Substitutions in a minibinder against a Brachybacterium phosphatase domain

The target is a phosphotyrosine protein phosphatase I domain-containing protein from Brachybacterium.

Target sequence: MTTDSIDSILVVCTGNICRSPVGEGLLRHRLAPRRIAVSSAGTHAVVGRRPVPEAISTVLESTGEELRGRGTQLTLEAVEAADLILTMSTRQRASVTALSPRAVRRTFTLLEFTRITELLGDDEVHGSLADLVRACAPLRRLANASLAGMDIADPYGGPPAGYVKSFSMIATAVDDSARAIGRSLEEPLPS

Starting binder sequence: RKMTDEEVFEFGDELLKIAKKGDKKKFKKELKEKKPEMTPEQQVVIFDYFLDDFDDDFDEDLFF

Folding the sequences together gives this model.
Amino acid sequence: MTTDSIDSILVVCTGNICRSPVGEGLLRHRLAPRRIAVSSAGTHAVVGRRPVPEAISTVLESTGEELRGRGTQLTLEAVEAADLILTMSTRQRASVTALSPRAVRRTFTLLEFTRITELLGDDEVHGSLADLVRACAPLRRLANASLAGMDIADPYGGPPAGYVKSFSMIATAVDDSARAIGRSLEEPLPS
Amino acid sequence: RKMTDEEVFEFGDELLKIAKKGDKKKFKKELKEKKPEMTPEQQVVIFDYFLDDFDDDFDEDLFF
């Protein structure tokens, strides 16, 4: 019996029917070759509800895959099990940290994480997701001079343009994050 | 009356100096006085300062 069979990422928003399902679906698709488990939860989840049609459509069009999850309440167990926690806002990051203070070093907003991995650059190849996360935590302060620009707005209940904007920000940040994670997990290969 | 993000980072730097001197009573006093002036989001910034610089006897209850 192994104690650690697969790296894991937990994506968090408030309701877990809009932003975090999109982040989860896109990130899972981009990381599929790497055997990284991706899940999502909400700080105040609409438990049992399917993702909003806009989220399902966005992920389906981008990946060819249908979102299958339902709103799931964030738990201490889920936080403790994840190697990396990505939130859509600083408020959600605060909620994760309040639930498990020791998770602060592996909890980032999605936008913050992209900024941090950009600072690491191509020269820091790591052997596991946990190794990457350990390298990222000390850079949080350097990556952000303020808390501005770390949030992806909740489009739920608003006009279609809000969904397009928020989901576009998620898609771009997921692309950048998945690329950085992929590079970090690669070991040099003999040519 | 609320702290700006810049003031929060400056406060974190001041707290770090207090912590390096080992003055736990002053650390608690300063944090208690400033905590109501910070949002929960800002408080995470302060907490993150100390996980890199403190050993295992750091008291998380001061923040939460």

All structures and outcomes described here are model predictions, not experimental measurements.

1. What does Glu60Pro, in a binder loop, do to the starting design? Prediction: The variant ranks about the same. Proline removes a negative charge and restricts the backbone, but neither version is placed reliably on the target, so there are no contacts to compare. The starting design remains the current lead.

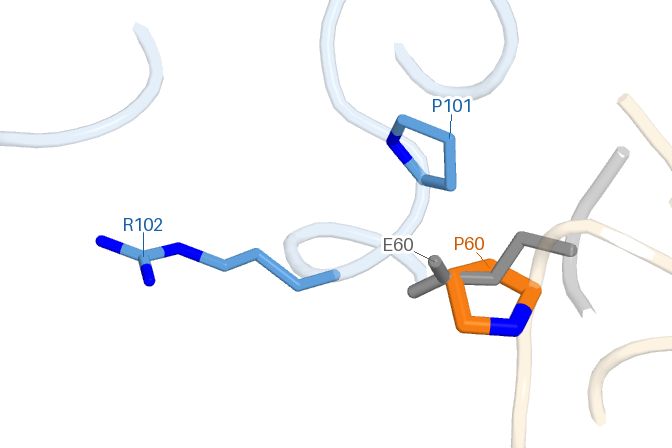
Glu60Pro is shown with target Pro101 and Arg102, with the old side chain in gray, the new one in orange and target residues in blue. Each close-up shows one of several predicted models, with close polar atoms joined by dashes; the description keeps to bonds found in a majority of the models.

2. How does the binder fare with the loop substitutions Arg1Gly + Asp52Ser? Prediction: It ranks worse, and the pair is dropped. The binding arrangement is uncertain both before and after, so contacts offer no explanation, and neither substitution can be blamed individually.

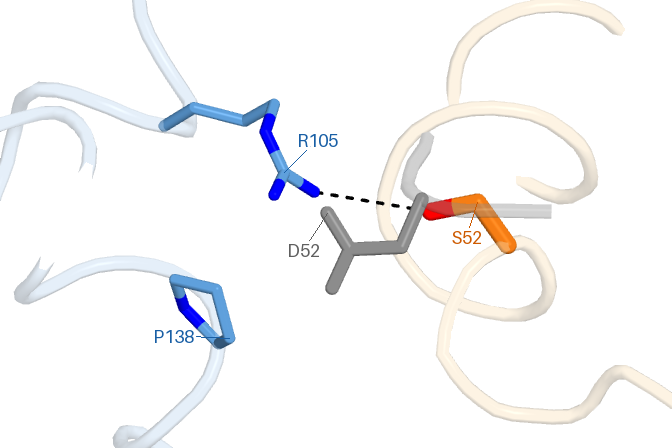
Asp52Ser is shown with target Arg105 and Pro138.

3. What follows from Asp48Leu in the binder's third helix? Prediction: The variant is predicted to bind far more tightly and becomes the current lead. The binder now takes up a well-defined position, with Leu48 against target Arg140 and Asn144. An acid might seem the natural partner for arginine, but that side chain also has a hydrocarbon stem. Leucine probably covers this surface without the cost of burying a charge.

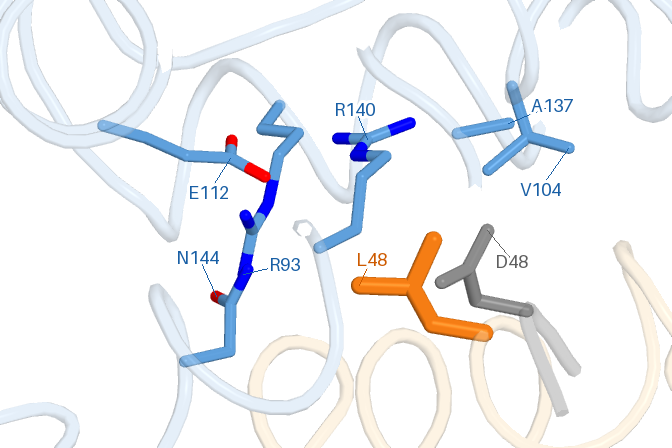
Asp48Leu is shown among target Arg93, Val104, Glu112, Ala137, Arg140 and Asn144.

4. How does Asp13Ser + Leu16Glu, in the first helix, compare with the current lead? Prediction: The ranking is essentially unchanged, and the pair is not kept. Binder position 13 has no lasting contact with either side chain. Glu16 turns leucine's glancing contact with target Arg141 into a salt bridge, while binder Glu60 loses its packing against target Arg102. The new charge pair may be too exposed to water to add much.

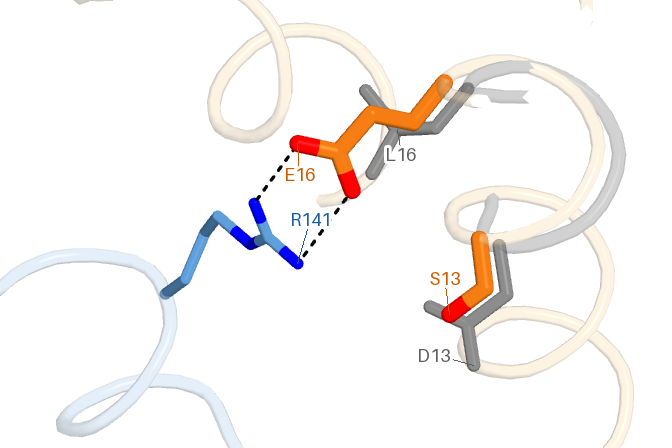
Asp13Ser + Leu16Glu is shown with target Arg141.

5. What happens when Asp52Ser is made alone? Prediction: Tighter binding is expected, and this variant becomes the current lead. Binder Asp52 grazes target Ala137 and Pro138, whereas serine grazes target Arg105. Elsewhere, binder Phe9, Phe47 and Leu48 gain packing against target Leu147, Arg105 and Val104, respectively. Binder Leu51 gives up its packing against target Arg105, and binder Glu60 its salt bridge to target Arg102. The benefit may come from this resettling more than from serine's own contact. Variant 2 also carries Arg1Gly and lacks Leu48, and either difference could account for its opposite result.

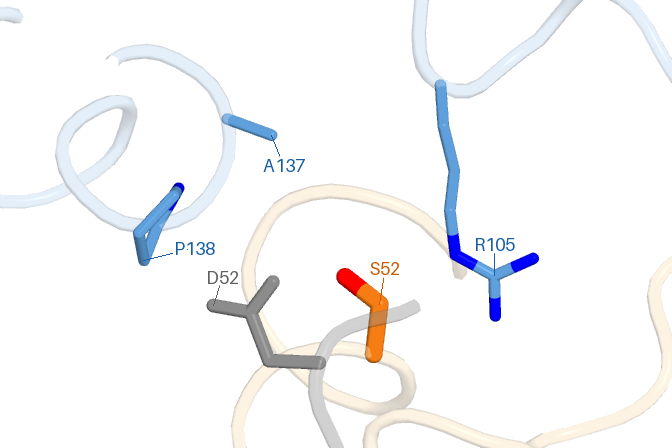
Asp52Ser is shown with target Arg105, Ala137 and Pro138.

6. What is the effect of Leu16Asp in the first helix? Prediction: The variant ranks about level with the current lead, which stays. Aspartate forms a salt bridge with target Arg141, which leucine only brushes. Both acids tried here make this bridge without a clear gain, suggesting that the position is peripheral.

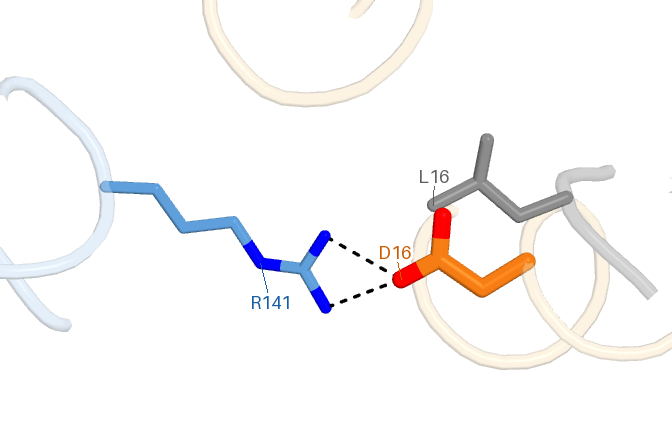
Leu16Asp is shown with target Arg141.

7. How does the design respond to Phe64Gln at the binder's C-terminus? Prediction: It is predicted to bind far more weakly, so Phe64 stays. The phenylalanine lies against target Thr97, Pro101 and Val104, while glutamine finds no stable partner. Binder Phe63 picks up target Thr97, but binder Glu60 loses its packing with target Pro101 and Arg102 and its salt bridge to Arg105. The ring probably anchors the whole tail on a largely nonpolar patch that suits an amide poorly.

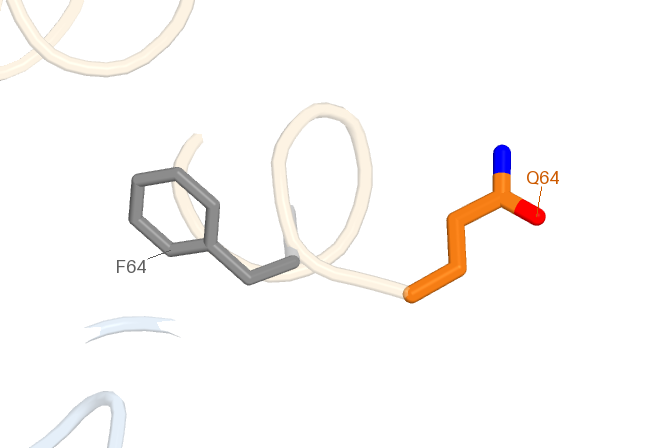
Phe64Gln is shown with the old binder laid onto the new pose, with no target residue close enough to be drawn.

8. What comes of Tyr49His + Asp61Glu, in the third helix and the tail loop? Prediction: The pair ranks better, and both substitutions enter the current lead. Binder Tyr49 hydrogen-bonds to target Glu112 and touches Arg140, Arg141, Asn144 and Met150, of which the smaller histidine keeps only Arg141. Binder position 61 trades a salt bridge with target Arg102 for packing against Pro101. The binder also shifts: its Asp5 hydrogen-bonds to the backbone of target Leu147, its Phe9 moves from target Leu147 to Arg141, its Leu48 moves from target Val104 to Asn144, and its Phe50 leaves target Arg141. A better overall fit may outweigh the lost contacts, but neither substitution can be credited alone.

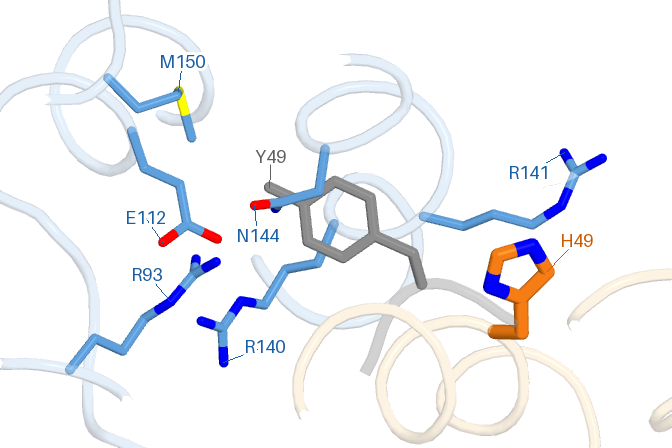
Tyr49His is shown among target Arg93, Glu112, Arg140, Arg141, Asn144 and Met150.

9. Where does Leu48Asp + Leu51Met, both in the third helix, leave the design? Prediction: It ranks far worse and is set aside. In the current lead, Leu48 rests against target Arg140 and Asn144, and binder Leu51 against target Arg105, Ala137 and Arg140. The variant has no dependable placement. Given variant 3, the return of aspartate is the likely cause, although methionine may contribute.

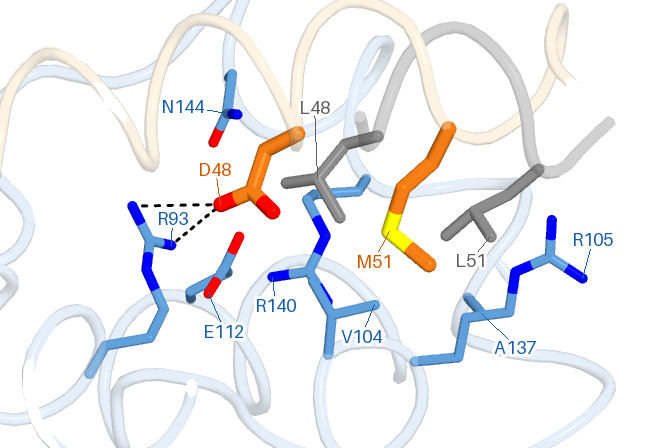
Leu48Asp + Leu51Met is shown with target residues including Arg105, Ala137, Arg140 and Asn144.

10. What does Phe9Val + Val44Lys, in the first and third helices, do? Prediction: Much weaker binding is expected, and neither substitution is kept. Beforehand, binder Phe9 contacts target Arg141, Leu142 and Ala145, and binder Val44 sits against target Arg93 and Ala94. Afterward, the complex cannot be modelled with confidence. Losing the ring may remove useful nonpolar surface, and lysine may be repelled by target Arg93, but the effects cannot be separated.

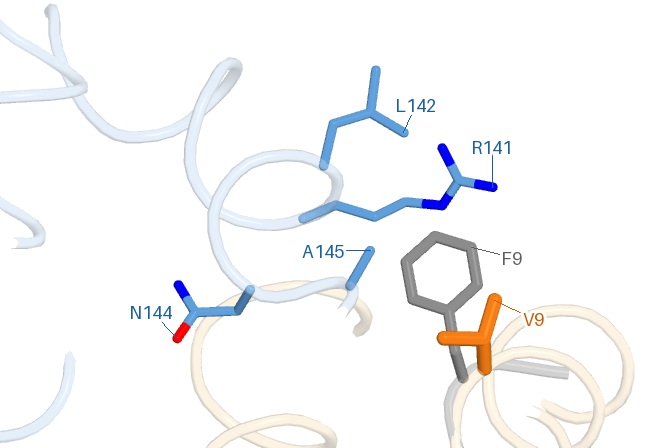
Phe9Val is shown with target Arg141, Leu142, Asn144 and Ala145, with the variant laid onto the earlier design's pose.

11. How does Pro40Lys, early in the third helix, fare? Prediction: Its rank hardly moves, and Pro40 is retained. Both side chains only skim target Ala94. The position probably lies far enough toward the rim to accept quite different chemistry, even a positive charge.

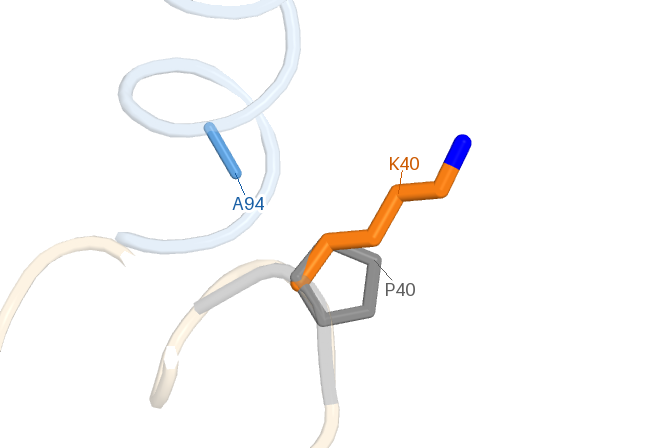
Pro40Lys is shown with target Ala94.

12. What happens with Val44Trp in the third helix? Prediction: The variant is predicted to bind far more weakly, so valine stays. Tryptophan keeps valine's contacts with target Arg93 and Ala94, reaches Thr97, Val104 and Arg140, and hydrogen-bonds to Thr97. Binder Glu60 also gains target Val104. However, binder Asp5 loses its hold on target Leu147, and binder Phe9 leaves target Arg141. Those losses alone may not explain so large a drop. The bulky ring plausibly crowds a site suited to a small side chain, despite touching more of the target.

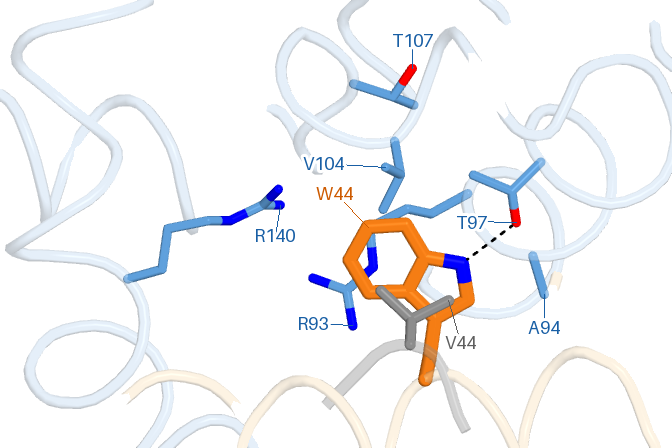
Val44Trp is shown among target Arg93, Ala94, Thr97, Val104, Thr107 and Arg140.

13. How does Glu41Ile, in the same helix, compare? Prediction: It ranks far worse and is discarded. Binder Glu41 lies against target Thr90 and Arg91 and forms a salt bridge with the latter. With isoleucine, the binder's position becomes uncertain. A branched nonpolar side chain cannot pair with the arginine and probably fits this polar spot poorly.

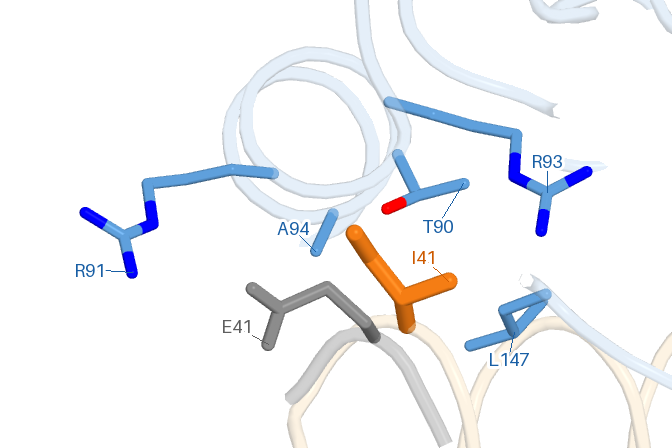
Glu41Ile is shown with target Thr90, Arg91, Arg93, Ala94 and Leu147, with the variant laid onto the earlier design's pose.

14. What is the effect of Asp55Gln + Phe58Tyr in the tail loop? Prediction: Computed binding is about the same, and the current lead stands. Binder position 55 keeps its backbone hydrogen bond to target Arg105 but loses the salt bridge. Binder position 58 goes from a backbone hydrogen bond with that arginine to a faint contact. The lost interactions appear dispensable, unless the substitutions offset each other.

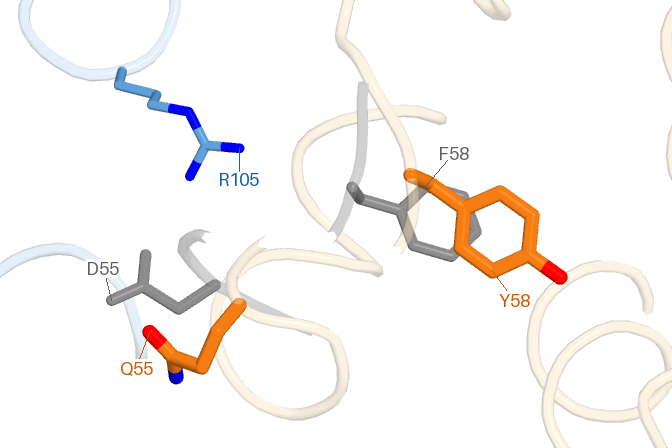
Asp55Gln + Phe58Tyr is shown with target Arg105.

15. What follows from Val45Gly in the third helix? Prediction: The variant is predicted to bind more tightly and becomes the current lead. Valine presses against target Asn144 and Leu147, whereas glycine only brushes these and Arg93. Binder Leu48 now reaches target Arg93, and binder His49 gains backbone-mediated hydrogen bonding with target Arg141. Binder Asp5 and Phe9 let go of target Leu147 and Arg141, respectively. Glycine usually costs helix stability, but here removing the side chain may let the helix settle closer.

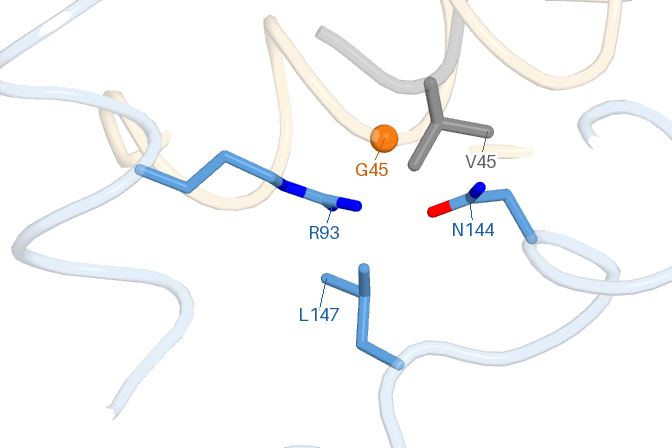
Val45Gly is shown with target Arg93, Asn144 and Leu147.

16. How does the design respond to Phe58Ile in the tail loop? Prediction: It ranks worse, so Phe58 stays. In the current lead, phenylalanine has no persistent target contact, while isoleucine's backbone hydrogen-bonds to target Arg105. Binder Asp5 and Phe9 regain target Leu147 and Arg141, but binder Leu48 loses target Arg93, and binder His49 loses its hydrogen bonding with target Arg141. The substitution seems to undo, indirectly, the seating gained with Gly45.

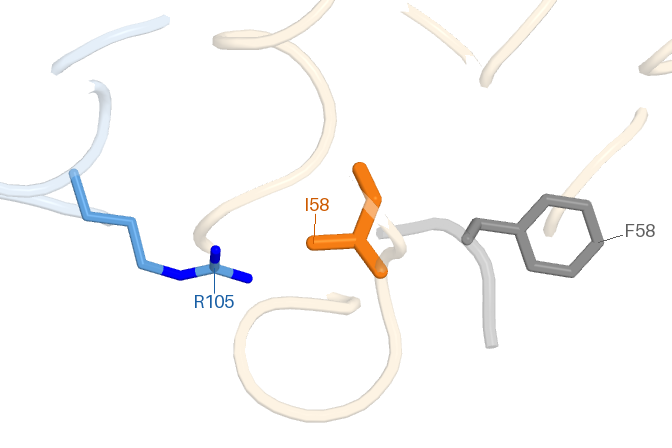
Phe58Ile is shown with target Arg105, with the old binder laid onto the new pose.

The best design overall is variant 15, which carries Val45Gly + Asp48Leu + Tyr49His + Asp52Ser + Asp61Glu. It ranks far better than the start, and its interface is predicted with confidence.

Final binder sequence: RKMTDEEVFEFGDELLKIAKKGDKKKFKKELKEKKPEMTPEQQVGIFLHFLSDFDDDFDEELFF

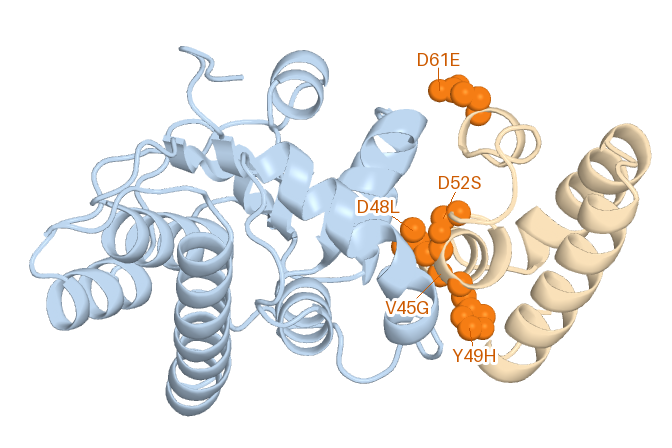
The whole final complex is shown with the target in pale blue, the binder in pale orange and the side chains that differ from the start as orange spheres.

What does this target want from a binder? The predictions favor a closely seated third helix on an arginine-rich surface. That means nonpolar Leu48 against target Arg93, Arg140 and Asn144, compact Val44 against target Arg93, Ala94 and Thr97, and acidic Glu41 beside target Thr90 and Arg91. They also favor small residues at binder positions 45 and 52, where the Ser52 backbone hydrogen-bonds to target Arg105. Binder His49 engages target Arg141, Asn144 and Ala145, although its benefit is seen only together with binder Glu61.

In the tail, the predictions favor aromatic Phe64 on target Thr97 and Pro101. Binder Glu60 adds a salt bridge to target Arg105, and binder Phe47 and Phe9 cover target Val104 and Ala145, respectively, but no variant isolates their contributions to this interface.

The predictions disfavor aspartate at binder position 48, great bulk at 44, isoleucine at 41 or 58, and a polar replacement for the ring at 64. An extra salt bridge from binder position 16 brings no clear gain. Despite the target's many arginines, they favor a close fit over simply adding acids or contacts.